Client: The target is ADP-ribosylation factor-like protein 1, from Protostomia.

Target sequence: MKVLLVDEYRSVVGGFNTRAGVYSYFKSLFGYREMRILILGLDGAGKTTILYRLQVGEVVTTIPTIGFNVEQVTYKNLTFQVWDLGGQTSIRPYWRCYYSNTDAIIYVVDSSDRDRIGISKEELLAMLKEEELRDAILVILANKQDMKNCMSVAEVHRALGLENLKDRTFQIFKTSAKEGEGLNDSMDWLSNALQSKL

Starting antibody Fv, numbered sequentially along each chain: VH: EVQLVESGGGLVKPGGSLKLSCAASGFTFNRYSMSWVRQSPEKRLEWVAEVYSSGSNKYYPDTLTGRFTISRDNAKNTLYLEMTSLRSEDTAMYYCASLIGPFEYWGQGTLVTVSA VL: DIVMTQSPSSLAVSVGEKVTMSCRSSQSLLIKVKNKNLLAWFQQKPGQSPKMLIYWASNRYSGVPDRFTGSGSGTDFTLTISSVQAEDLAVYYCKQGLEDETFGGGTKLEIK

This is the structural model for those sequences.
Amino acid sequence: MKVLLVDEYRSVVGGFNTRAGVYSYFKSLFGYREMRILILGLDGAGKTTILYRLQVGEVVTTIPTIGFNVEQVTYKNLTFQVWDLGGQTSIRPYWRCYYSNTDAIIYVVDSSDRDRIGISKEELLAMLKEEELRDAILVILANKQDMKNCMSVAEVHRALGLENLKDRTFQIFKTSAKEGEGLNDSMDWLSNALQSKL
Amino acid sequence: EVQLVESGGGLVKPGGSLKLSCAASGFTFNRYSMSWVRQSPEKRLEWVAEVYSSGSNKYYPDTLTGRFTISRDNAKNTLYLEMTSLRSEDTAMYYCASLIGPFEYWGQGTLVTVSA
Amino acid sequence: DIVMTQSPSSLAVSVGEKVTMSCRSSQSLLIKVKNKNLLAWFQQKPGQSPKMLIYWASNRYSGVPDRFTGSGSGTDFTLTISSVQAEDLAVYYCKQGLEDETFGGGTKLEIK
Repeated sequence: MKVLLVDEYRSVVGGFNTRAGVYSYFKSLFGYREMRILILGLDGAGKTTILYRLQVGEVVTTIPTIGFNVEQVTYKNLTFQVWDLGGQTSIRPYWRCYYSNTDAIIYVVDSSDRDRIGISKEELLAMLKEEELRDAILVILANKQDMKNCMSVAEVHRALGLENLKDRTFQIFKTSAKEGEGLNDSMDWLSNALQSKL
Repeated sequence: EVQLVESGGGLVKPGGSLKLSCAASGFTFNRYSMSWVRQSPEKRLEWVAEVYSSGSNKYYPDTLTGRFTISRDNAKNTLYLEMTSLRSEDTAMYYCASLIGPFEYWGQGTLVTVSA
Repeated sequence: DIVMTQSPSSLAVSVGEKVTMSCRSSQSLLIKVKNKNLLAWFQQKPGQSPKMLIYWASNRYSGVPDRFTGSGSGTDFTLTISSVQAEDLAVYYCKQGLEDETFGGGTKLEIK
């Protein structure tokens, strides 16, 4: 995976005027507290594009592990970690190394992928059973809404069984990481939910 | 309550070295970044170092890069500042600080005097 | 680096008078989505470390008397003491918290 420079990232996304955009936003609310956010979902859901659109940091680091790779961006005390869900059950215990101290989960769903939405539901529910993630705020991104005939937000909500989530702070958002839509609204909600939790 | 207590200041000749410590309590130290701020005899305040919660990421102003090293020991809830190649303009009261929510907390400071 | 400029550098007033001091930043401190300015004011009494007075440009820290008012947005900020008391003798600093934190040069308040 190629490292995206901050200046190149800004020109592509057209976002914040400073390199400290999302960081300054979180710092205004949480000060120097470490904030750890996971971006998870099936391969091809658009997780890496979302990571770059958030303008979090200067360097994306790939951390190779057995059976999967973790993409990480750290800027000051703000950390995002990304990997693909799914795959063989034998590697899933190694995911637990990355769950500790997680403040939020951004779960990304390909709204155009009806064939795998059921698998996406299974992975979400399995992840939410992890004790280390019990208190994490959940944001669901119904991504790729720029695609023709994609599932609506309501269809994704139903297909993931979100009506059955209890005792979990969550919200679903319509997004297009390709077009840059919906990410600001989702991050605003996430920051408010994290602030209320503290 | 949040408490930050600095130590290790003293009189040092130009070119010398000192290592400052800051004992922290009253908050989850290993979840927060920490910083050092200094105040000159002219009462100017200047940020001099920041270290993130794990201790691996460290930041300094360009003018101080290479001479000061911030570090932390999360098992001991202690922050450090190692200063080398000290100059007379490094004479200051050194404070450790953290930002918990919007609230900034400072220690009482430890005095470093660099004089021939 | 964001440059913070305070004025005046010092002033002297009598107890009961109104005091206004200024802090200007070289770039905006406003986080538009949250409508918050990352600007803080600190009070440093003689022989003491700086203590937080105001956060988010206009919010009083716990225990700070109502006579202290922070105002302004973007690049121009003001600290006002509506009726100065003898114990307000201090140097007052502004600080931006947007990224690499920087301080103003301070305003020394003296009591006649």

Consultant: All structures and binding outcomes here are computed predictions, not measurements.

Client: The first trial is H:Leu99Tyr, in heavy-chain CDR3. How does it fare?

Consultant: It is predicted to destabilize the complex severely. H:Leu99 lies against the target's Lys27, Gly31 and Tyr32, and forms a backbone hydrogen bond with Tyr32. With tyrosine, no reliable binding arrangement emerges, probably because the ring cannot fit where leucine does. The starting design remains the template, the best so far, on which each replacement is made.

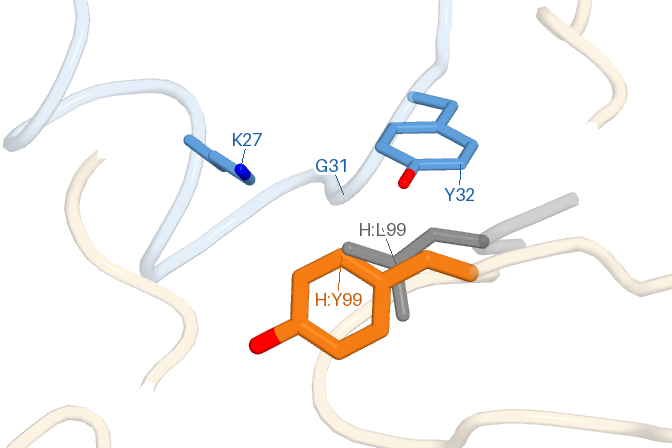
H:Leu99Tyr beside the target's Lys27, Gly31 and Tyr32, with the old side chain gray, the new one orange and target residues blue. Dashes in these pictures mark polar contacts in a single prediction; only those that persist from model to model count as bonds in the text.

Client: What about H:Arg31His, in heavy-chain CDR1?

Consultant: Predicted affinity decreases. Arginine forms salt bridges with the target's Glu34 and Asp103, despite the like charge of the target's Arg33 nearby. Histidine keeps the packing on Arg33 and the backbone bond to Glu34, but loses both bridges, presumably because it is shorter and mostly neutral. L:Leu98 also loses its hydrogen bond to the target's Ser24. Arginine stays.

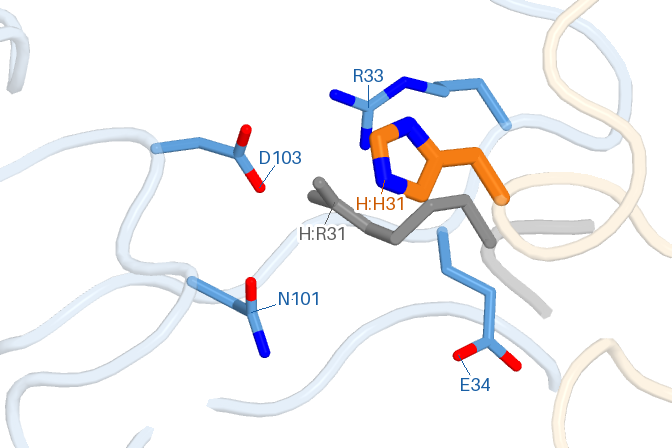
H:Arg31His with the target's Arg33, Glu34, Asn101 and Asp103.

Client: And H:Ser35Asp, in the same loop?

Consultant: That is a much poorer predicted binder. The serine only grazes the target's Tyr32, yet aspartate leaves the antibody without a dependable placement. Burying a charge beside that ring may be too costly, so the template keeps serine.

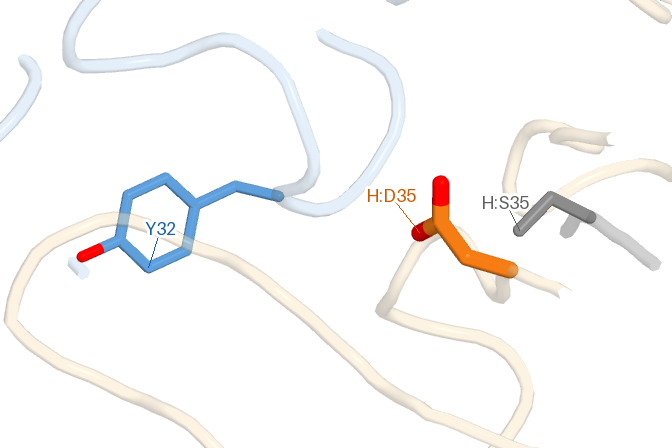
H:Ser35Asp next to the target's Tyr32.

Client: What does L:Trp56His do in light-chain CDR2?

Consultant: The modelled interaction is essentially unchanged. Tryptophan donates a hydrogen bond to the backbone of the target's Ser28, on a helix. Histidine also has a ring NH, preserves that bond and packs against the serine. With no clear gain, it is not adopted.

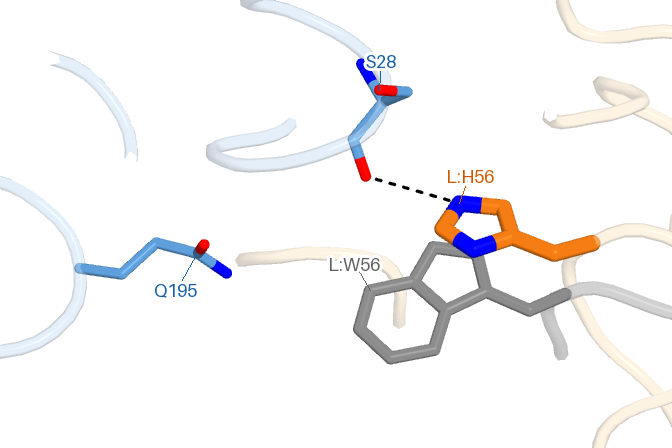
L:Trp56His with the target's Ser28 and Gln195.

Client: How about H:Tyr52Lys, in heavy-chain CDR2?

Consultant: It comes out level in the prediction. Tyrosine rests on the target's Lys76, whereas lysine hydrogen-bonds to neighboring Asn77, and the bond from L:Leu98 to the target's Ser24 disappears. The gains and losses seem to cancel, and tyrosine stays.

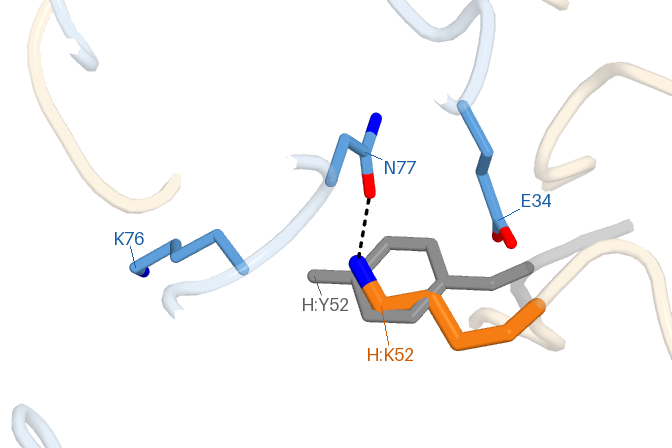
H:Tyr52Lys with the target's Glu34, Lys76 and Asn77.

Client: And H:Glu50Arg, also in that loop?

Consultant: The modelled interaction gets far weaker. Glutamate makes only light contact with the target's Tyr32 and Lys76, but the arginine variant has no convincing bound structure. A longer, positive side chain could both crowd the tyrosine and repel the lysine. The template retains glutamate.

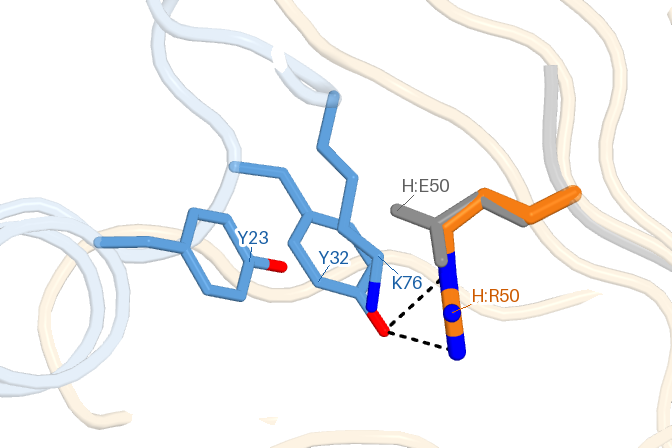
H:Glu50Arg with the target's Tyr23, Tyr32 and Lys76.

Client: What happens with L:Trp56Gln?

Consultant: Predicted affinity holds about steady, so tryptophan remains. Glutamine's amide maintains the bond to the backbone of the target's Ser28, although L:Lys34 loses its hydrogen bond to the target's Asn192. All three residues tried here supply a donor, which suggests that the large ring is dispensable.

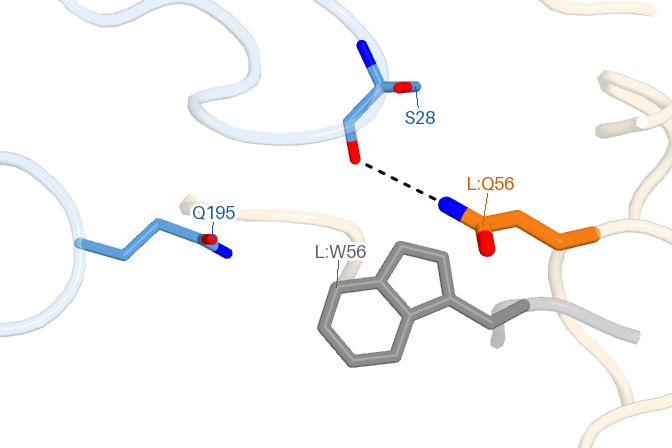
L:Trp56Gln with the target's Ser28 and Gln195.

Client: What of L:Glu99Asp, in light-chain CDR3?

Consultant: It is predicted to stabilize the complex. Glutamate reaches out to a salt bridge with the target's Arg19. Aspartate, one carbon shorter, pairs with the target's Lys76 instead and packs against Tyr23 and Tyr75, while keeping the hydrogen bond to Tyr75 and the backbone-mediated one to Lys27. The shorter acid seems to nestle better among these residues. This variant becomes the template.

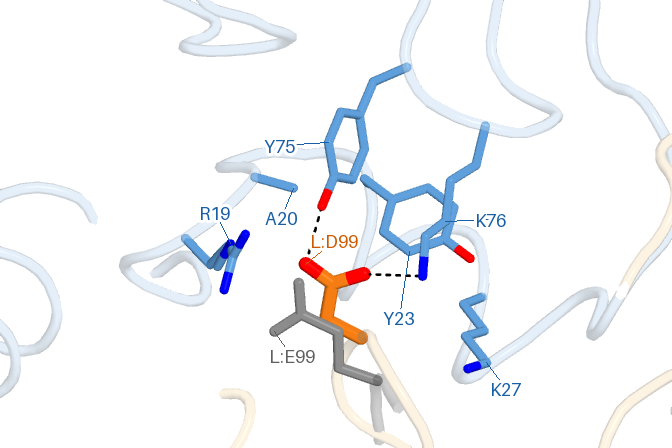
L:Glu99Asp with the target's Arg19, Ala20, Tyr23, Lys27, Tyr75 and Lys76.

Client: How does H:Ser98Tyr, in heavy-chain CDR3, compare with that?

Consultant: It comes out far behind in the prediction and is dropped. Serine just brushes the target's Tyr32, and with tyrosine the binding arrangement becomes uncertain. There is probably no room for a second ring here.

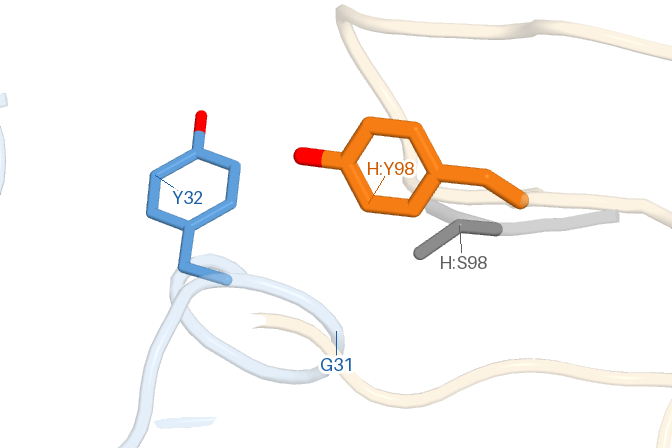
H:Ser98Tyr with the target's Gly31 and Tyr32.

Client: And L:Leu38Asn, in light-chain CDR1?

Consultant: Predicted affinity increases. Leucine packs against the target's Ser28, while asparagine hardly meets it, and L:Trp56 gains packing on the target's Leu29. Replacing the leucine may let the helix settle against the tryptophan, though asparagine's own contacts do not explain the gain. It joins L:Asp99 in the template.

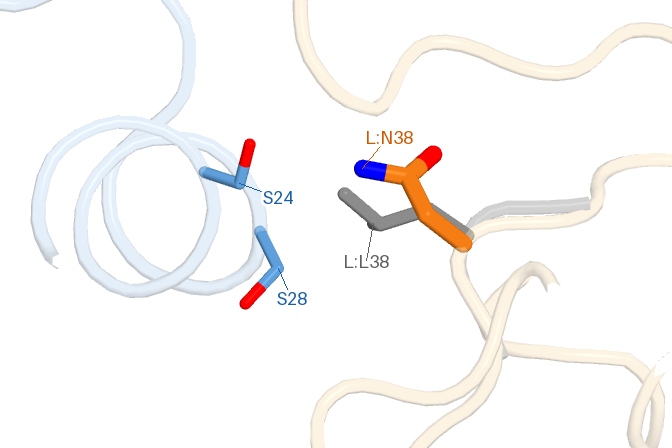
L:Leu38Asn with the target's Ser24 and Ser28.

Client: What does H:Ile100Pro do in heavy-chain CDR3?

Consultant: The complex is predicted to be greatly destabilized. Isoleucine has no lasting contact with the target, yet the proline variant cannot be placed with confidence. Its neighbors H:Leu99 and H:Gly101 form backbone bonds with the target's Tyr32 and Gly31, so proline's rigid ring may distort the loop that presents them. Isoleucine stays.

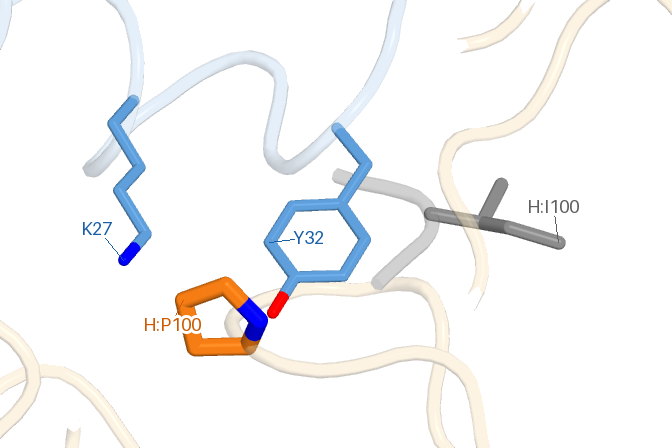
H:Ile100Pro laid onto the earlier design's pose, with the target's Lys27 and Tyr32.

Client: How about L:Lys36Ile, in light-chain CDR1?

Consultant: This is a better predicted binder. Lysine lies against the target's Leu29, and isoleucine only skims Ser28 and Leu29. The gains appear elsewhere: L:Asn38 now hydrogen-bonds to the target's Ser28, L:Val33 packs on Asp188, and L:Leu98 packs on Ser24. The shorter, uncharged side chain may help the light chain seat itself along the helices. It is carried into the template.

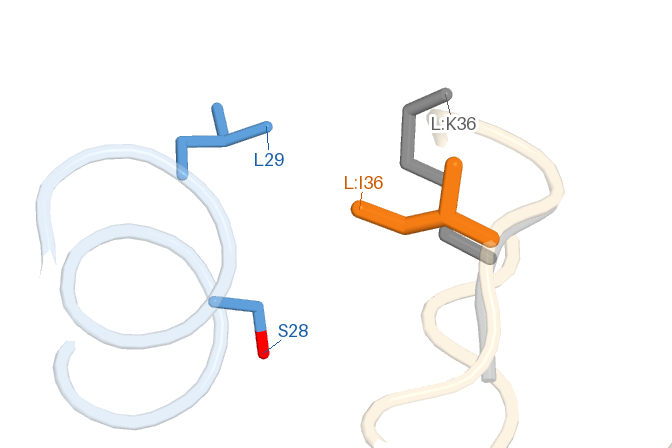
L:Lys36Ile with the target's Ser28 and Leu29.

Client: And L:Leu30Thr, in the same loop?

Consultant: The prediction shows no real difference. Leucine makes no persistent target contact, and threonine only glances off the target's Asn17. The position seems peripheral, and leucine is kept.

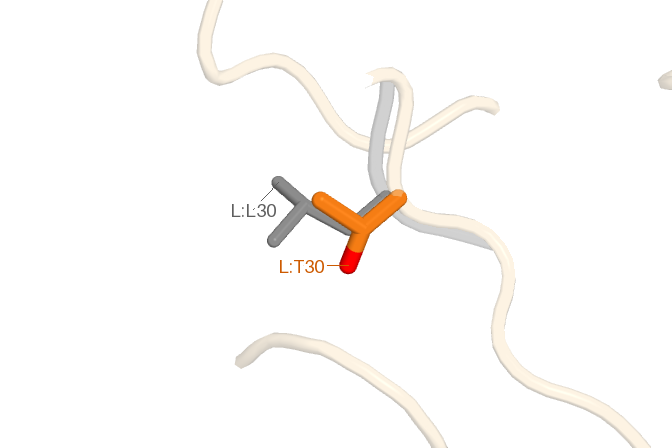
L:Leu30Thr, with no target residue close enough to be drawn.

Client: What about H:Ser33Arg, in heavy-chain CDR1?

Consultant: Predicted affinity is about the same, although the antibody shifts on the target. Arginine keeps serine's backbone bond and packing with the target's Tyr32 and adds a hydrogen bond to Tyr23, but brings positive charge near Lys27 and Lys76.

Elsewhere, H:Arg31 trades its salt bridge with the target's Glu34 for a bond to the backbone of Asn101, and H:Ser53 engages Glu34. H:Ser35 and H:Glu50 lose their packing on the target's Tyr32. These changes appear to offset one another, so serine stays.

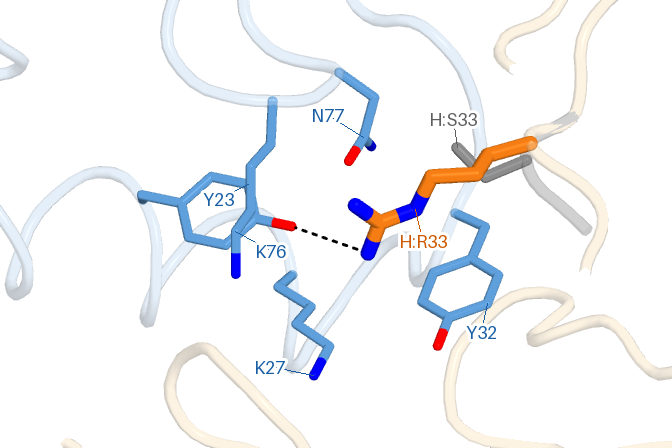
H:Ser33Arg with the target's Tyr23, Lys27, Tyr32, Lys76 and Asn77.

Client: How does H:Tyr52Lys fare on the current template?

Consultant: Again the modelled interaction is no stronger or weaker. This time lysine packs against the target's Glu34 as well as Lys76, where tyrosine packs on Lys76 alone. An aromatic ring seems optional here, but the template is left as it is.

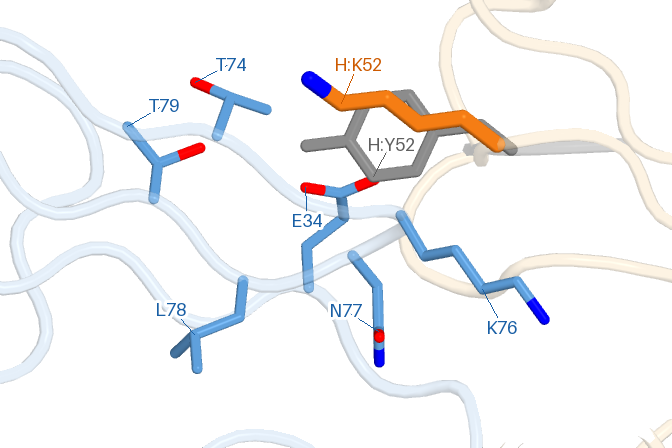
H:Tyr52Lys with the target's Glu34, Thr74, Lys76, Asn77, Leu78 and Thr79.

Client: And L:Asp100Glu, in light-chain CDR3?

Consultant: It comes out even in the prediction and is not taken up. Aspartate forms a salt bridge with the target's Lys76, whereas glutamate scarcely contacts it, and H:Glu50 loses its own bridge to that lysine. The contacts do not explain why this costs so little, though L:Asp99 may provide enough countercharge.

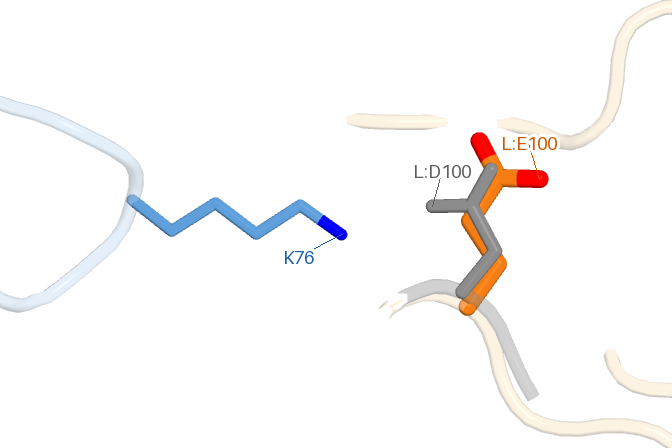
L:Asp100Glu beside the target's Lys76.

Client: What does H:Ser53Ile do in heavy-chain CDR2?

Consultant: It is an equally good predicted binder, or nearly so. Serine only lightly meets the target's Glu34, and isoleucine packs against it. A hydrophobic group probably gains little beside a charged one, and serine remains.

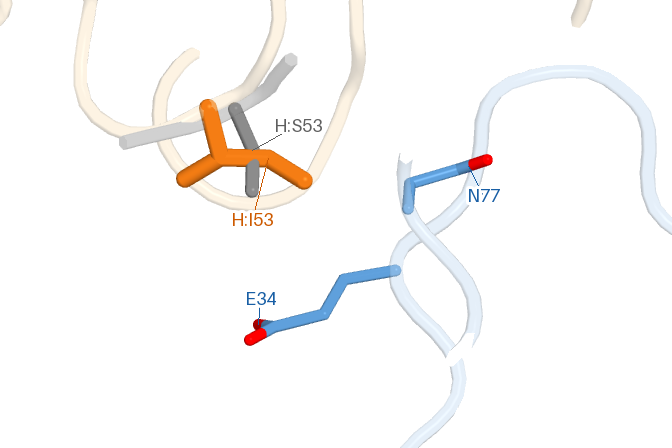
H:Ser53Ile with the target's Glu34 and Asn77.

Client: Which design is best overall?

Consultant: The template carrying L:Glu99Asp, L:Leu38Asn and L:Lys36Ile. It is a far better predicted binder than the starting design, and its interface is modelled with confidence.

Final sequence: VH: EVQLVESGGGLVKPGGSLKLSCAASGFTFNRYSMSWVRQSPEKRLEWVAEVYSSGSNKYYPDTLTGRFTISRDNAKNTLYLEMTSLRSEDTAMYYCASLIGPFEYWGQGTLVTVSA VL: DIVMTQSPSSLAVSVGEKVTMSCRSSQSLLIKVKNINNLAWFQQKPGQSPKMLIYWASNRYSGVPDRFTGSGSGTDFTLTISSVQAEDLAVYYCKQGLDDETFGGGTKLEIK

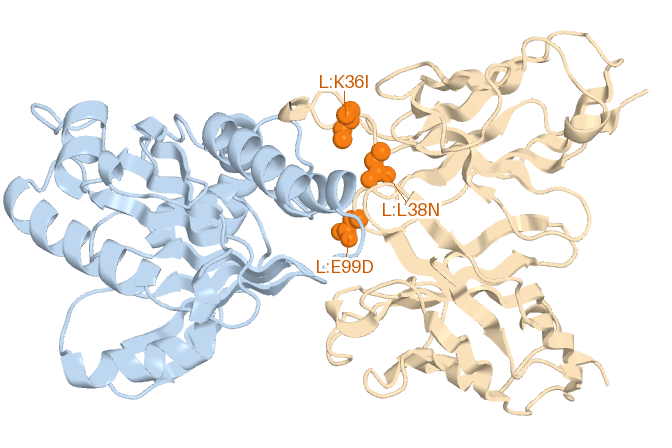
The whole final complex, with the target pale blue, the binder pale orange and side chains that differ from the start as orange spheres.

Client: So what does this target want from a binder?

Consultant: The predictions favor a close fit around the target's Gly31 and Tyr32, with backbone bonds from H:Ser33, H:Leu99 and H:Gly101, leucine packing at H:99, and small serines at H:35 and H:98.

They also favor complementary charges. H:Arg31 pairs with the target's Glu34 and Asp103, L:Lys34 with Asp188, and L:Glu101 with Lys27. The target's Lys76 is met by H:Glu50, L:Asp99 and L:Asp100, with the shorter acid preferred at L:99.

Along the target's helix from Ser24 to Leu29, they favor hydrophobic packing from L:Ile31 and L:Val33 on Tyr25, an uncharged isoleucine at L:36, and hydrogen-bonding side chains at L:38 and L:56 facing Ser28. The replacements tried at H:52, H:53 and L:30 make little difference.

The changes to avoid are tyrosine at H:98 or H:99, aspartate at H:35, arginine at H:50, proline at H:100, and loss of the salt bridges from H:31. Most lie near the target's Tyr32, where even a residue with little direct contact can be crucial to the predicted fit.